Side-chain edits in a minibinder against a Bacillales DUF2653 protein

Target, a DUF2653 domain-containing protein from Bacillales: MAELIMSEQDIVNAICIDQAWKNEDLLPENVEVELIYDDDEGFSAEVEIPNQNYVLGSFDMIQSIRFYIKEVLQQDPYAASIKLLLDREEGIIASIQ

Starting minibinder, 63 residues: SPNLPPIYQSMEPEIAFIILELFADKNPGLADLFIAYFRALAERTDDEDTRRKSREQIARLRQ

Co-folded model of the target and the binder:
């Protein structure tokens, strides 16, 4: 397999799961995520949980994807490079090579 | 919620089971929501393969 693509929804799910795992009071269904691309700031994720709203930069988004690769896909999270991409048709996606 | 949250419905079943196990301690009622979901799916579906897989998931969750 030369490339694995994570859709926008896959990335959102990975962030929900990672944020919930790191916080004893959260479940994945309590986390709302919006993916953002800005010409000046690049990729980020706006996260909303009960009583809190915050932004994850691209590094933290990639760390959530690594958590997903490790815990959900049960693969080595450092065996491939991970790139966030803005696709004209598919929106914000991740390439795992 | 009385129904399975949408995030779990968007996942392939095998992935959803991994998440169920990962969060089992924090969400002990999640297995019951999955059972209700798969039971309803088995009753509604016209696809024999989907029906059989749904019943297998229920059996797996009940151990």
């Amino acid at each position: 397999m030369a490339e694995l693509i994570m859709s926008e929804q896959d990335i959102v799910n990975a962030i929900c799961i990672d944020q919930a795992w790191k916080n004893e009071d959260l479940l994945p269904e309590n986390v709302e995520v919006e993916l953002i691309y800005d010409d000046d700031e690049g990729f980020s994720a706006e996260v909303e949980i009960p009583n809190q709203n915050y932004v994850l930069g691209s590094f933290d988004m990639i760390q959530s994807i690594r958590f997903y690769i490790k815990e959900v896909l049960q693969q080595d999270p450092y065996a491939a490079s991970i790139k966030l991409l803005l696709d004209r048709e598919e929106g914000i996606i991740a390439s795992i090579q | 919620s009385p129904n399975l949250p949408p995030i779990y419905q968007s996942m392939e079943p095998e992935i959803a089971f991994i998440i169920l196990e990962l969060f089992a301690d924090k969400n002990p009622g999640l297995a019951d929501l999955f059972i209700a979901y798969f039971r309803a799916l088995a009753e509604r579906t016209d696809d024999e393969d989907t029906r059989r897989k749904s019943r297998e998931q229920i059996a797996r969750l009940r151990q």

The site centred on a helical stretch of the target carrying N13, I17, A20 and W21. Target L27, P28 and E29 formed one flank, and target F67, Y68 and V72 another. The starting binder placed its first helix against target N13 and E29 and its second across the hydrophobic middle. All structures and binding effects here were computed, and none was measured.

Each round was built on the best design so far, called the current lead, and compared with it. Edits always name binder residues.

1. S10→N left predicted affinity about the same. Serine, in the binder's first helix, had hydrogen-bonded to target N13, whereas asparagine made no lasting contact. That bond therefore seemed to be worth little, as is common when water can satisfy both partners. The starting design remained the current lead.

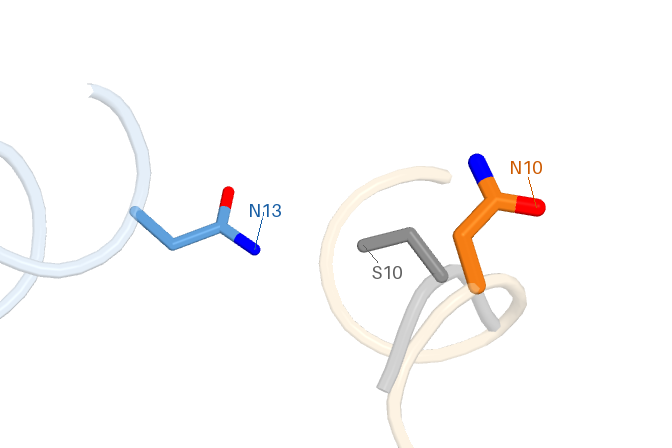
Binder edit S10→N, with the old side chain in gray, the new one in orange and target N13 in blue. These views use one predicted model apiece and draw its polar contacts as dashes; some don't hold up in repeat predictions, and the text doesn't count them.

2. I19→V gave a better predicted binder. Isoleucine in the second helix had rested against target I17, and valine kept that contact while also meeting target V72. Both side chains are hydrophobic and branched near the backbone, so the smaller one may have let the helix settle more snugly. The edit was carried forward.

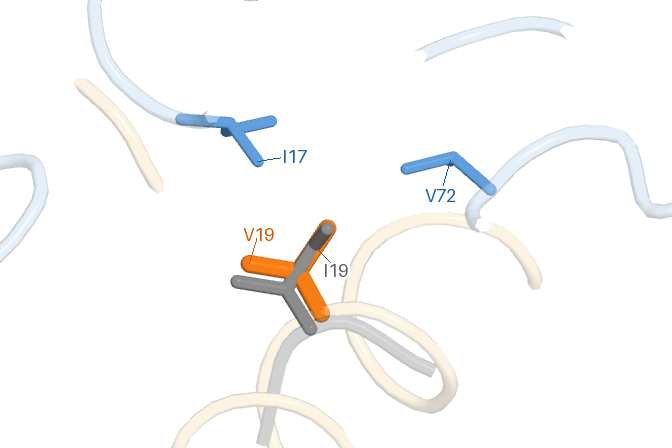
Binder edit I19→V, with target I17 and V72.

3. Y8→L + S10→N + L22→F was far inferior by the score. In the current lead, binder Y8 hydrogen-bonded to target E29, binder S10 to target N13, and binder L22 lay against target W21 and F67. The variant could not be placed reliably on the target, so its contacts were unknown. Since S10→N had been neutral earlier, the lost tyrosine or the bulkier ring at position 22 was the likelier cause, but the two could not be separated.

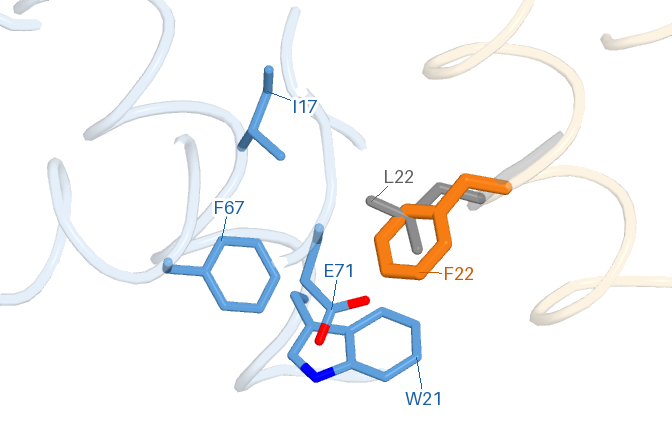
Binder edit L22→F, with target I17, W21, F67 and E71.

4. With Y8→R + I18→V + F23→V, predicted affinity was much lower. Beforehand, binder Y8 engaged target E29, binder I18 touched target V72, and binder F23 sat among target I17, A20, W21 and P28. No trustworthy binding arrangement emerged afterwards. Removing both aromatic rings and shortening the isoleucine plausibly hollowed out the binding face, though no single edit could be blamed.

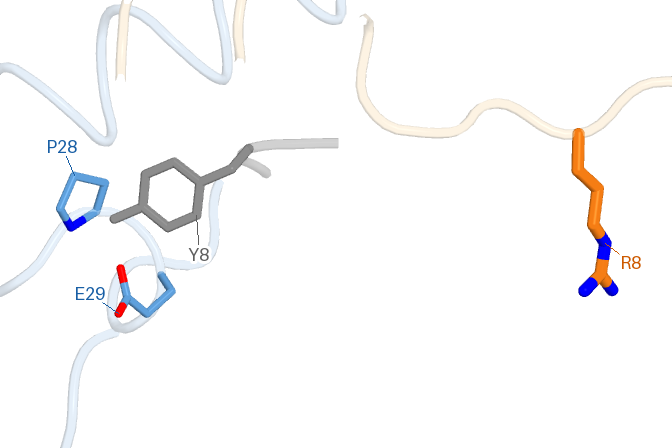
Binder edit Y8→R near target P28 and E29, with the variant superimposed on the earlier design's pose.

5. N27→M was expected to hurt binding. This binder loop asparagine had touched target L27 and hydrogen-bonded to target E29. Methionine kept the leucine contact, but its side chain cannot donate a hydrogen bond to a carboxylate. That loss may have outweighed the new contacts of binder Y8 with target P28 and binder F23 with target L27.

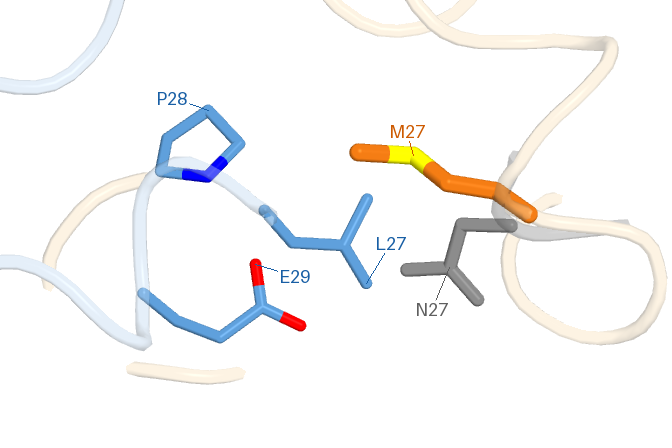
Binder edit N27→M, with target L27, P28 and E29.

6. I15→W made a poorer predicted binder. Isoleucine in the second helix had touched target V72. Tryptophan reached target L73 as well, and binder M11 picked up target I17. The added contacts did not explain the drop, although the large indole may have been awkward to accommodate.

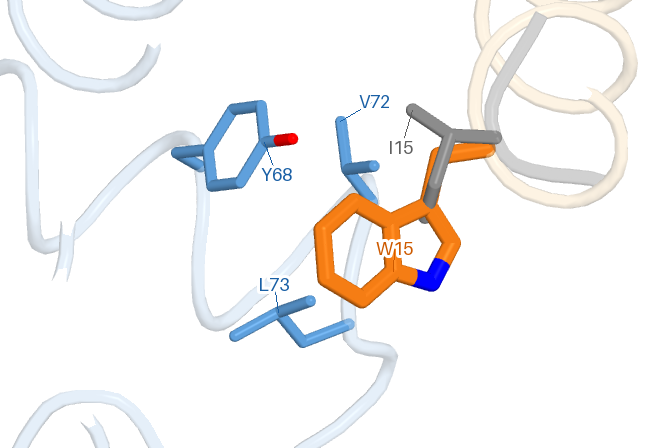
Binder edit I15→W, with target Y68, V72 and L73.

7. K26→V lowered predicted affinity sharply. From the end of the second helix, lysine had hydrogen-bonded to the backbone of target A20, N23 and L26 while lying against target E24 and L27. Valine retained only the contact with target L27. Backbone carbonyls are left exposed where a helix ends, and a long, positively charged side chain probably capped them in a way valine could not.

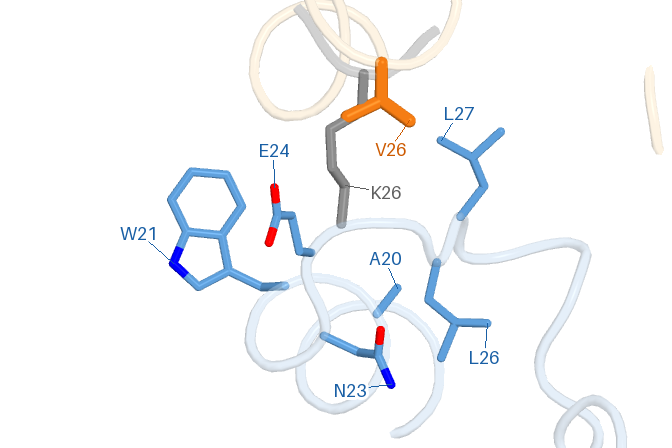
Binder edit K26→V, with target A20, W21, N23, E24, L26 and L27.

8. S10→G was inferior by the score. Serine's contact with target Q9 and its hydrogen bond to target N13 disappeared, and binder Y8 let go of target E29. Asparagine had given up the same serine bond without penalty, so the likelier problem was that flexible glycine loosened the binder's first helix.

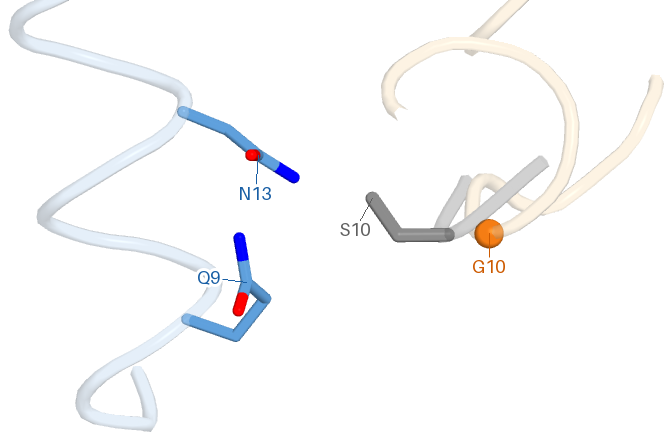
Binder edit S10→G, with target Q9 and N13.

9. For I7→V + A36→E + R39→E, predicted affinity was lower. Binder I7 had spanned target N13, C16, P28 and E29, while the shorter valine reached only the last two. Binder positions 36 and 39, in the third helix, had no persistent contact before or after. They did, however, make the binder more negative toward an acidic target, so either poorer packing or charge repulsion could have contributed.

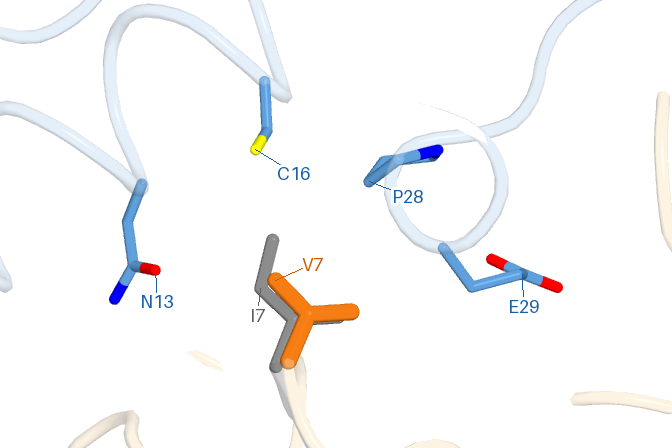
Binder edit I7→V, with target N13, C16, P28 and E29.

10. M11→F + V19→S + F23→Y produced a better predicted binder. In the binder loop, methionine had only grazed target N13 and I17, while phenylalanine settled against both and against target Y68. Tyrosine kept the ring contacts with target A20, W21 and P28 and added hydrogen bonds to the backbone of target I17 and W21. Serine largely gave up valine's packing with target I17 and V72. Binder L30 and F34 also met target L27, while binder Y8 lost target E29. This round alone could not divide the credit, and all three edits entered the current lead.

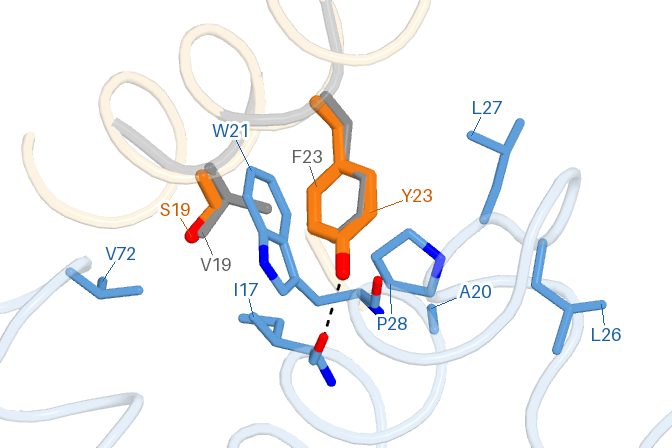
Binder edits F23→Y and V19→S, with target residues including I17, A20, W21, P28 and V72.

11. L22→I was expected to hurt. Leucine in the second helix had leaned on target W21, and isoleucine kept that contact and added target E71. The contacts offered no clear reason for the result. Branching next to the backbone may have suited the helix, or the fit against the tryptophan, less well.

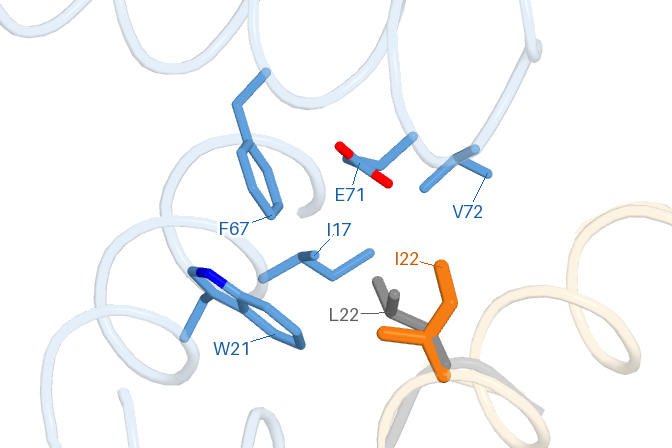
Binder edit L22→I, with target I17, W21, F67, E71 and V72.

12. S19→V raised predicted affinity and was kept. Valine restored firm contact with target I17 and V72, which serine had only brushed. Binder Y8 also regained its hydrogen bond to target E29 and touched target P28. A small hydrophobic side chain apparently suited this nonpolar patch best, suggesting that round 10 had gained in spite of its serine.

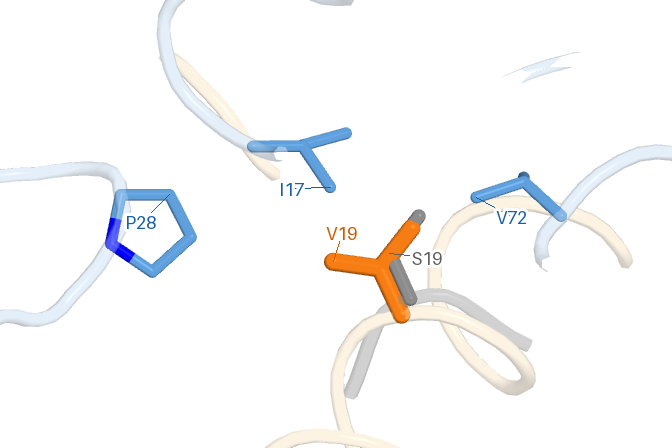
Binder edit S19→V, with target I17, P28 and V72.

13. L22→I + L33→I + F34→Q yielded a poorer predicted binder. Isoleucine at position 22 again met target W21 and E71. In the third helix, binder F34 had rested on target L27 and binder L33 had skimmed it, but neither replacement stayed in contact. Because L22→I had already been unfavorable alone, any additional cost of uncovering that target leucine remained uncertain.

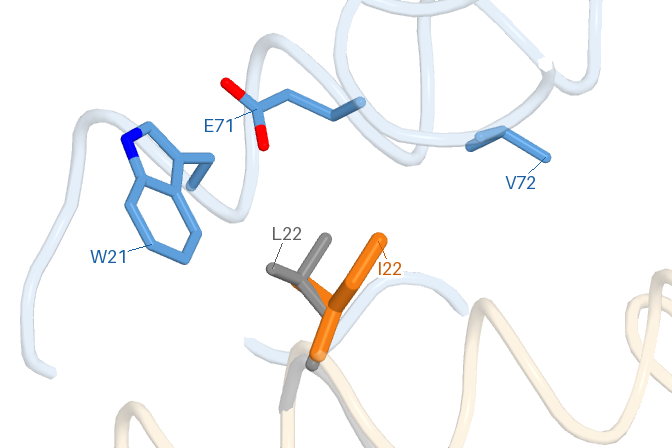
Binder edit L22→I, with target W21, E71 and V72.

14. After Y23→F, predicted affinity was lower. Phenylalanine still sat among target I17, A20, W21 and P28, but could not hydrogen-bond to the target backbone. Binder K26 also shifted from target W21 toward target N23 and E24. As the edit removed only a hydroxyl, it isolated that group's value, which probably came from satisfying backbone polar groups within a hydrophobic pocket.

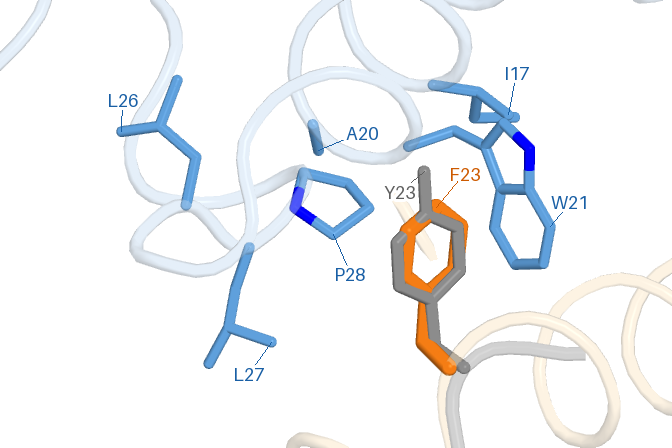
Binder edit Y23→F, with target I17, A20, W21, L26, L27 and P28.

15. I15→H was superior by the score and joined the current lead. Isoleucine had by then only glancing contact with target Y68, V72 and L73, whereas histidine lay against target V72. Binder S10 gained target Q9 and binder L22 gained target E71, although binder V19 lost target V72. A compact, partly polar ring may have fitted this edge better than either isoleucine or the bulky tryptophan.

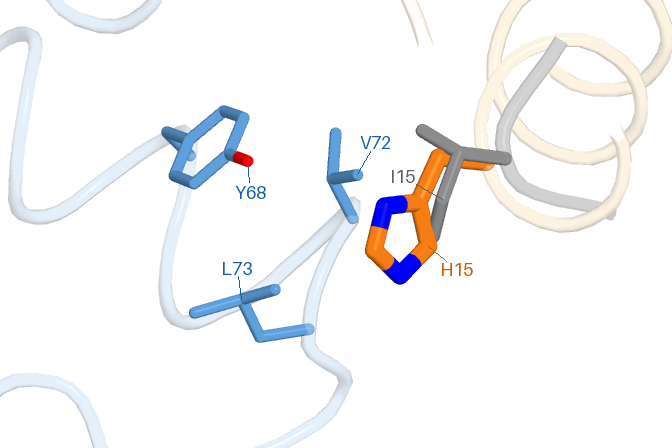
Binder edit I15→H, with target Y68, V72 and L73.

16. F11→E was expected to hurt binding. Phenylalanine had covered target N13 and Y68, and glutamate found no stable partner. Nearby, binder S10 lost target Q9 and N13, and binder I7 traded target C16 for target I17. A carboxylate is costly to take out of water and was probably a poor substitute for the ring, particularly against an acidic target.

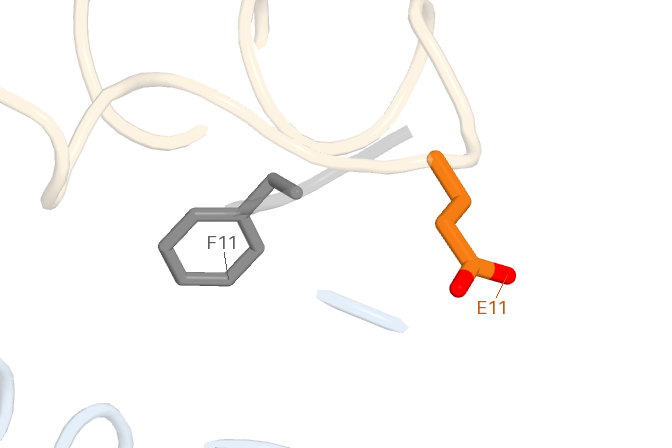
Binder edit F11→E, with the old binder superimposed on the new pose and no target residue near enough to draw.

17. K26→V, this time alongside binder Y23, gave a far poorer predicted binder. Lysine had lain along target W21 and hydrogen-bonded to the backbone of target A20 and W21. Valine scarcely reached target L27, and binder L30 and F34 lost their hold on that residue. The large penalty in both backgrounds suggested that the lysine's backbone bonds anchored this end of the interface.

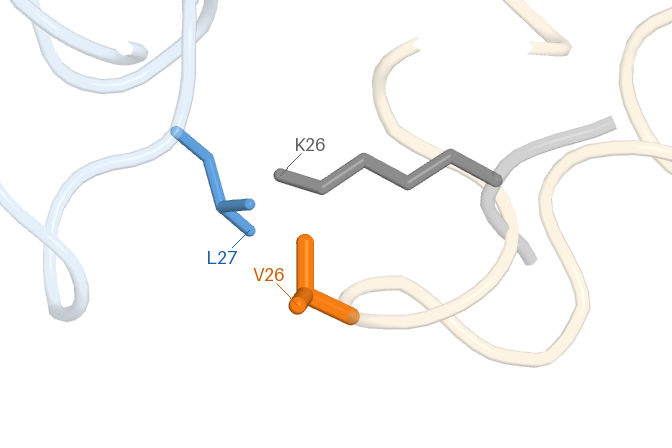
Binder edit K26→V near target L27, with the old binder superimposed on the new pose.

The best design overall came from round 15. It carried M11→F + I15→H + I19→V + F23→Y and was a far better predicted binder than the start, with a confidently modelled interface.

Final sequence: SPNLPPIYQSFEPEHAFIVLELYADKNPGLADLFIAYFRALAERTDDEDTRRKSREQIARLRQ

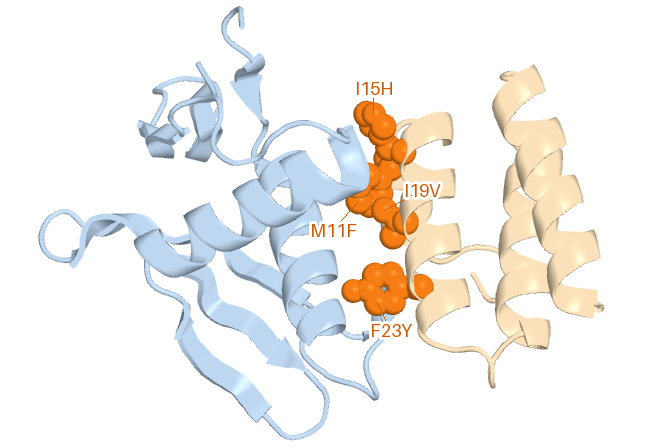
The whole final complex, with the target in pale blue, the binder in pale orange and side chains that differ from the start as orange spheres.

Against this target, the predictions favored a second helix that combined hydrophobic packing with hydrogen bonds to the target backbone. Binder Y23 and K26 supplied those bonds around target I17, A20 and W21. Beside them, the preferred binder residues were a small hydrophobic valine at 19 against target I17, leucine at 22 against target W21, and a compact histidine at 15 against target V72. An aromatic ring at binder position 11 covered target N13 and Y68. Binder I7 and Y8 held target P28 and E29, and binder F34 covered target L27, though these were only edited in combinations.

The predictions disfavored, most strongly among single edits, replacing binder K26 with a short hydrophobic side chain. They also argued against removing the hydroxyl of binder Y23, and against giving the binder glycine at 10, glutamate at 11, tryptophan at 15, serine at 19, isoleucine at 22 or methionine at 27.